User: What surface of this HTH psq-type domain-containing protein does the 89-residue minibinder cover?

Target: MANRRPSHALTFNDAIEICELYLAGEFQNRIAAKFDVNPGRVSEVIKGRKFIGAMQQAIAKKQS

Starting binder: HLLKKKKRAKKILKQLEKFLKQMKEIFDENEEDFIEEYGDEAIEQLEESNEKNLSFFLQQAKDDPELRKEVKKRFKEVLEIMKEKIKNQ

Computed backbone of the complex, before any changes:
């Protein structure tokens, strides 16, 4: 059974959570620690280079 | 009530328009990095992201078949635009 432990296996739902935390003002290095990934991975998600649309979903949820 | 359903559909379509516009703008600004990151898998990654984003809006469309059809149509249109840009690189 795969734990959600591998630092390389972010999911789209993880990406949405990353964006929600960023929009709430959390520091990227703390977000990276929470998901056990390098801060560069967090930056890529926030910039939209990975999981295209995750930031827009986080924004839409905050505005609903 | 039909008025409430019509207002909800109009609100969802407005949100969808903004969502797709922003998503396409971000893709256009990051296209080279996206292609470099994914290589031959870039089309598959666009399709996977499209499924996740489509599902988000289909949940909001509930049991409104006309709205669901329109949501699917607009996502397909944007996906094809992005795929064509990758093919033209």

Model: Its first two helices cover a target loop, G48 to G53, and nearby helical residues including F12, Q56, Q57, A60 and K61. All structures and binding effects here are computed, not measured. Each mutant is compared with the reference, the best design so far.

User: What would you expect from N53H?

Model: Much weaker binding, probably. Binder N53, on helix 2, packs against target G53 and hydrogen-bonds to target Q57 and the backbone of I52. Histidine yields no reliable pose, perhaps because its ring cannot reproduce the small amide's geometry.

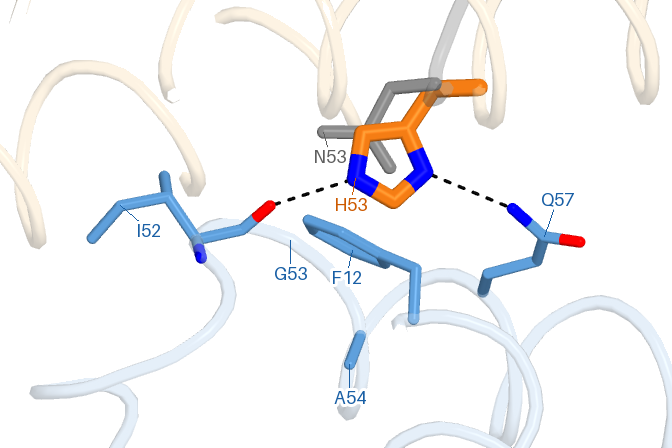
N53H with target F12, I52, G53, A54 and Q57, showing the old side chain in gray, the new in orange and target residues in blue. Only one of the repeated predictions is pictured each time, with dashes for its possible hydrogen bonds; the text goes by what most predictions agree on, which may be fewer bonds.

User: Should Q45I bind worse than the reference?

Model: Yes, far worse in the prediction. Binder Q45, on helix 2, has no consistent contact with the target, so the contacts do not explain why this mutant's placement becomes uncertain.

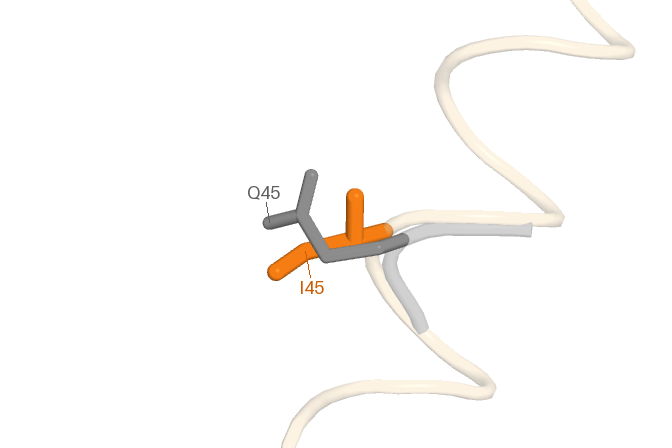
Q45I laid onto the reference pose, with no target residue near enough to draw.

User: Where does Y38W land?

Model: Far below the reference in predicted binding. Binder Y38, on helix 1, only grazes target R49, K50 and F51. Tryptophan leaves the pose unsettled, possibly because it is too bulky beside the loop.

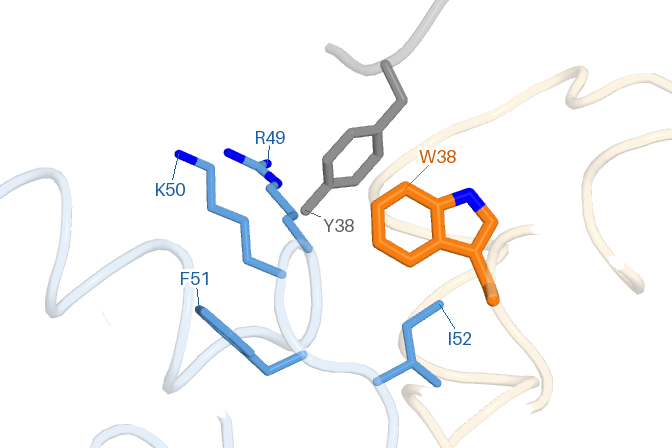
Y38W laid onto the reference pose, with target R49, K50, F51 and I52.

User: What would N53M do?

Model: Expect much weaker binding, with no dependable pose. Methionine lacks the amide that binder N53 offers to target Q57 and the I52 backbone, and hydrophobic bulk seems a poor substitute.

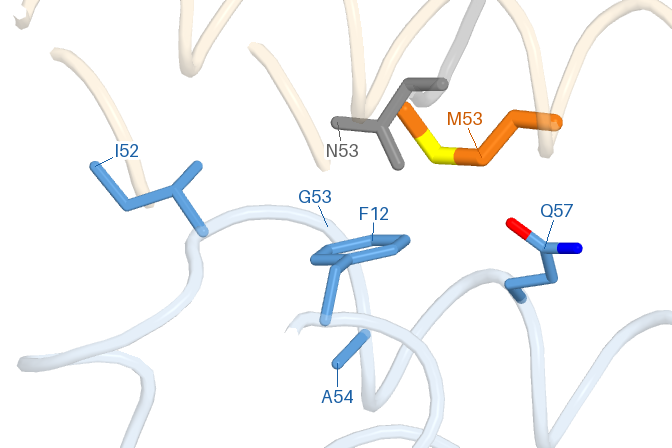
N53M with target F12, I52, G53, A54 and Q57.

User: Would F19Q fall behind the reference?

Model: Yes, far behind in modelled binding. Binder F19, on helix 1, rests on target G53, Q56 and Q57. Glutamine gives no clear arrangement, suggesting that this patch, despite its polar side chains, suits a broad nonpolar ring.

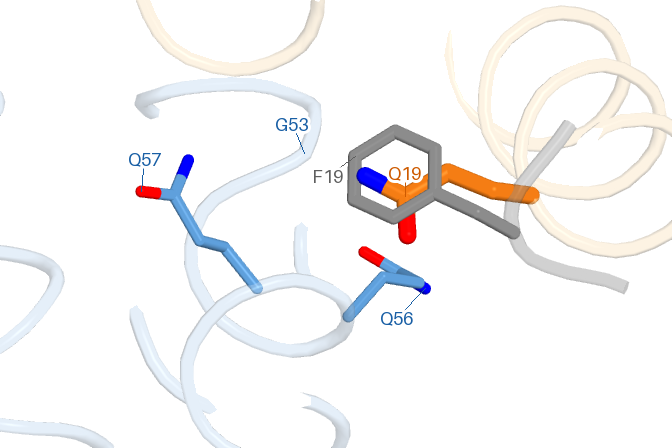
F19Q with target G53, Q56 and Q57.

User: Where does F56V stand?

Model: Far below the reference, as computed. Binder F56, on helix 2, packs against target Q57, A60 and K61. Valine stays hydrophobic but may be too short to span them, and the pose becomes unreliable.

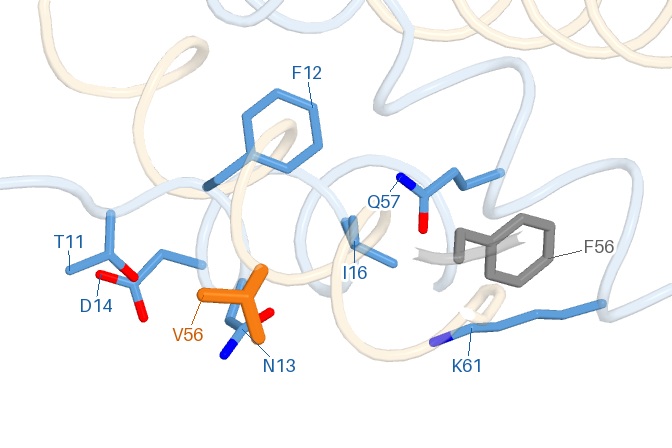
F56V laid onto the reference pose, with target T11, F12, N13, D14, I16, Q57 and K61.

User: What would you expect from F56D?

Model: Much weaker binding, likely. Aspartate could in principle pair with target K61, but no convincing pose emerges. Like valine, it removes the ring, so this binder position appears to need a large packing surface.

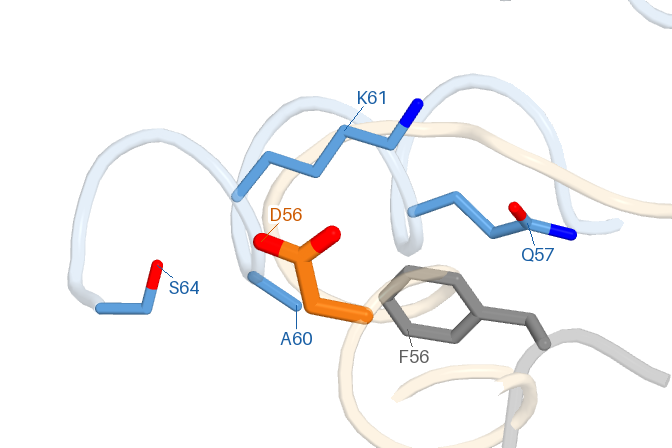
F56D laid onto the reference pose, with target Q57, A60, K61 and S64.

User: Should F34Q bind less well?

Model: Yes, it is predicted to be far worse. Binder F34, on helix 1, lies against target I52. Glutamine presumably covers that hydrophobic side chain poorly, and the mutant cannot be placed with confidence.

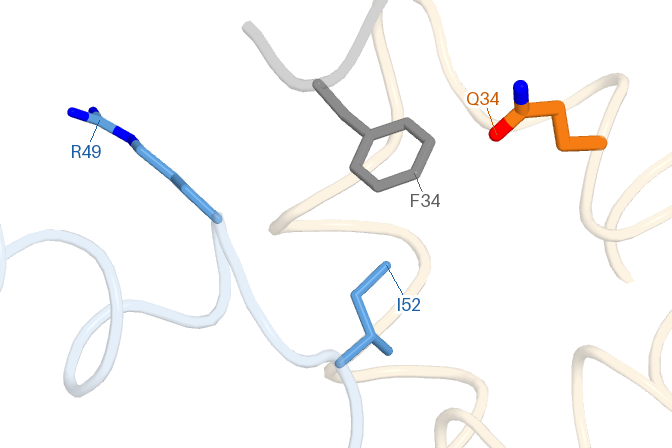
F34Q laid onto the reference pose, with target R49 and I52.

User: How does S49A compare?

Model: It is on par in predicted binding. Binder S49, on helix 2, just brushes target F12, F51 and I52, while alanine packs on I52. The hydroxyl seems to contribute little, and the reference stays.

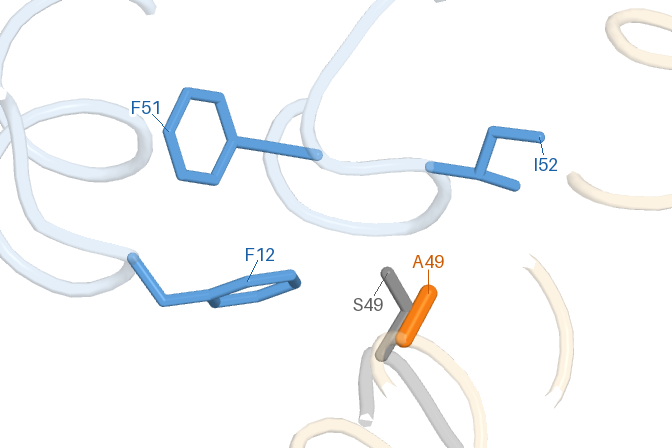
S49A with target F12, F51 and I52.

User: What happens with N53Q?

Model: Expect much weaker binding, without a trustworthy pose. Glutamine keeps the amide but adds a methylene. Together with histidine and methionine, this suggests that bonding to target Q57 and the I52 backbone takes asparagine's reach as well as its chemistry.

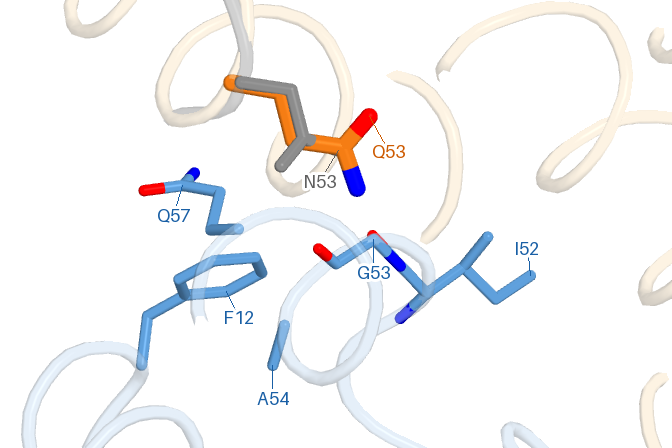
N53Q laid onto the reference pose, with target F12, I52, G53, A54 and Q57.

User: Should N30D be worse than the reference?

Model: Yes, far worse by prediction, with an uncertain pose. Binder N30, on helix 1, packs against target R49, so a negative charge might seem welcome. That contact does not explain the loss, though aspartate does lack asparagine's side-chain hydrogen-bond donor.

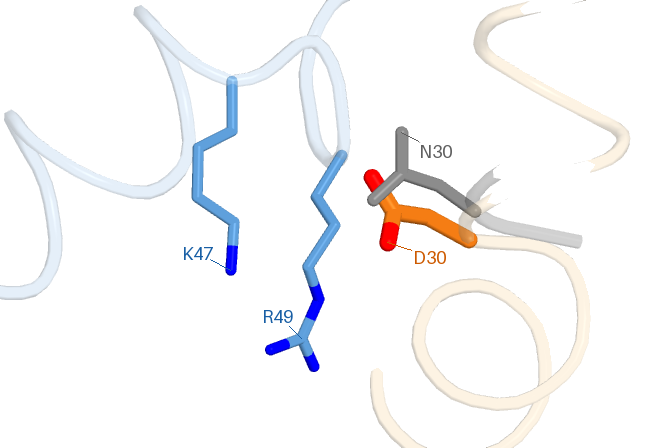
N30D with target K47 and R49.

User: Where does S49Q land?

Model: Above the reference in predicted binding, and it becomes the new reference. Where serine hardly reaches the target, glutamine packs on F12 and F51 and hydrogen-bonds to the backbone of K50 and I52. Its length and amide probably supply what serine and alanine cannot. Binder Y38 also gains a hydrogen bond to the target K50 backbone, and binder E37 no longer sits close to the like-charged target E44.

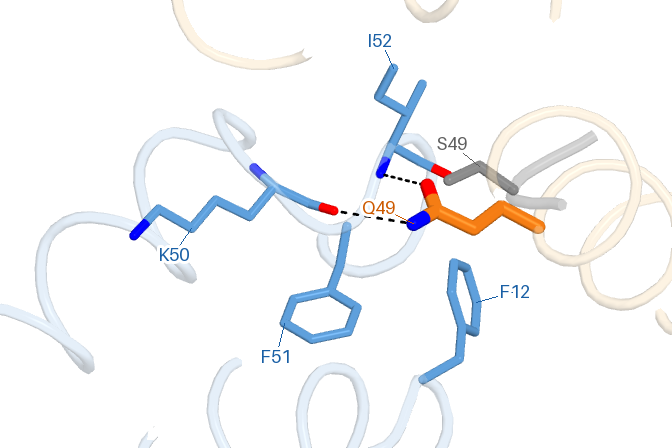
S49Q with target F12, K50, F51 and I52.

User: What would you expect from Q22S?

Model: Stronger binding, probably. Binder Q22, on helix 1, only packs against target Q56, whereas serine hydrogen-bonds to it. The shorter side chain seems to put a polar group at a suitable distance. This replacement joins S49Q in the reference.

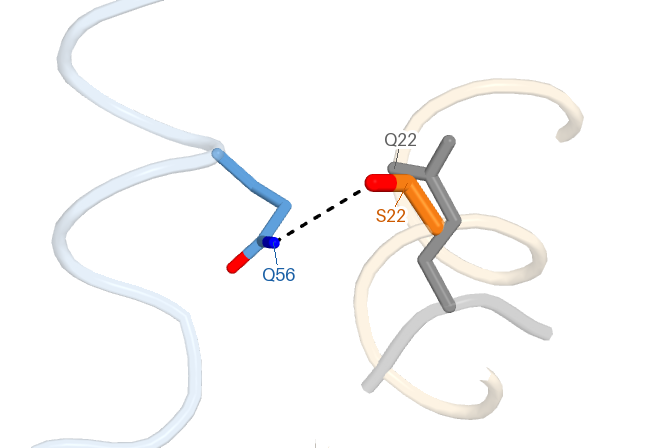
Q22S with target Q56.

User: Would E37R bind worse?

Model: Yes, the prediction is far worse, with no settled pose. Binder E37, on helix 1, packs on target K50 and forms a salt bridge with it. Reversing the charge likely turns that attraction into repulsion.

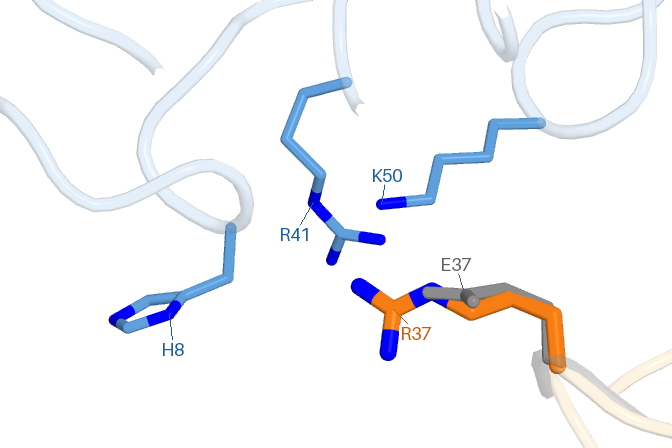
E37R laid onto the reference pose, with target H8, R41 and K50.

User: Where does F27V stand?

Model: Below the reference in computed binding. On binder helix 1, both side chains pack on target I52, but other contacts shift. Binder S22 loses its hydrogen bond to target Q56, and binder N30 loses one to the target K47 backbone. Target G53 loses contact with binder M23 while gaining binder F19. The ring may help seat the whole helix, and it stays.

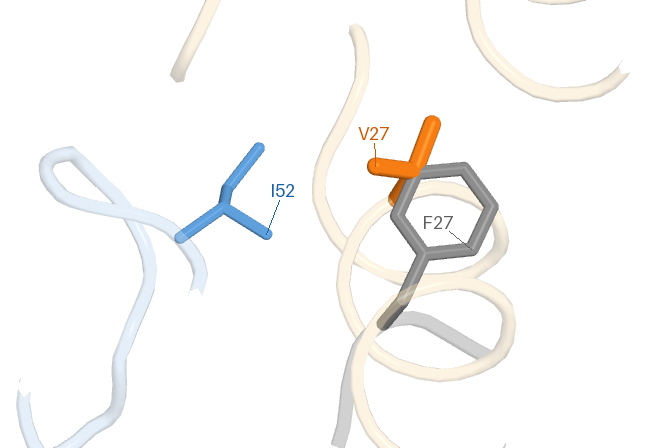
F27V with target I52.

User: What would I26T do?

Model: Expect stronger binding. On binder helix 1, threonine keeps isoleucine's packing against target G48 and adds a hydrogen bond to target Q56. It probably fits because it retains the branched shape while offering a hydroxyl. Binder N30 also gains packing on target G48, and binder F34 on target K50. The replacement is kept.

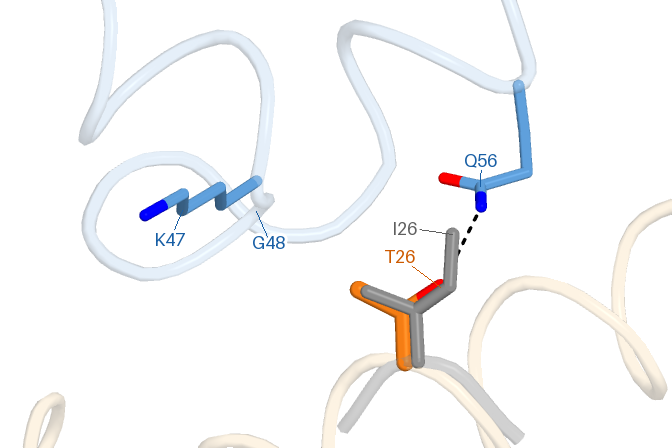
I26T with target K47, G48 and Q56.

User: Which design is best overall?

Model: The one carrying S49Q, Q22S and I26T. It has a confidently modelled interface and is predicted to bind far better than the start.

Final binder: HLLKKKKRAKKILKQLEKFLKSMKETFDENEEDFIEEYGDEAIEQLEEQNEKNLSFFLQQAKDDPELRKEVKKRFKEVLEIMKEKIKNQ

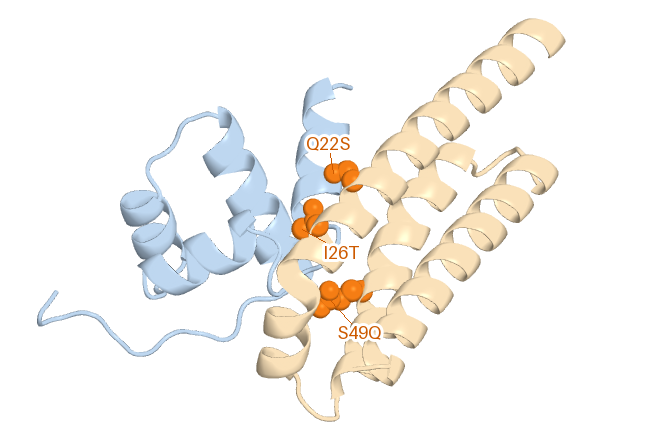
The final complex, with the target pale blue, the binder pale orange and side chains that differ from the start as orange spheres.

User: What does this target want from a binder?

Model: The predictions favor polar side chains of the right length. On the binder, that means glutamine at 49 and asparagine at 53 to meet the target's loop backbone, and the small hydroxyl residues S22 and T26 to meet target Q56.

They also favor aromatic packing, with binder F27 and F34 on target I52, binder F19 on target Q56 and Q57, and binder F56 on target Q57, A60 and K61. Acidic side chains suit the basic loop where binder E37 pairs with target K50 and binder D33 with target R49, though D33 is never varied.

On the binder, the predictions argue against trading those phenylalanines for smaller or polar residues, enlarging N53 or Y38, making N30 acidic or making E37 positive. Q45I adds a caution: even a position without steady target contact may not be free to change.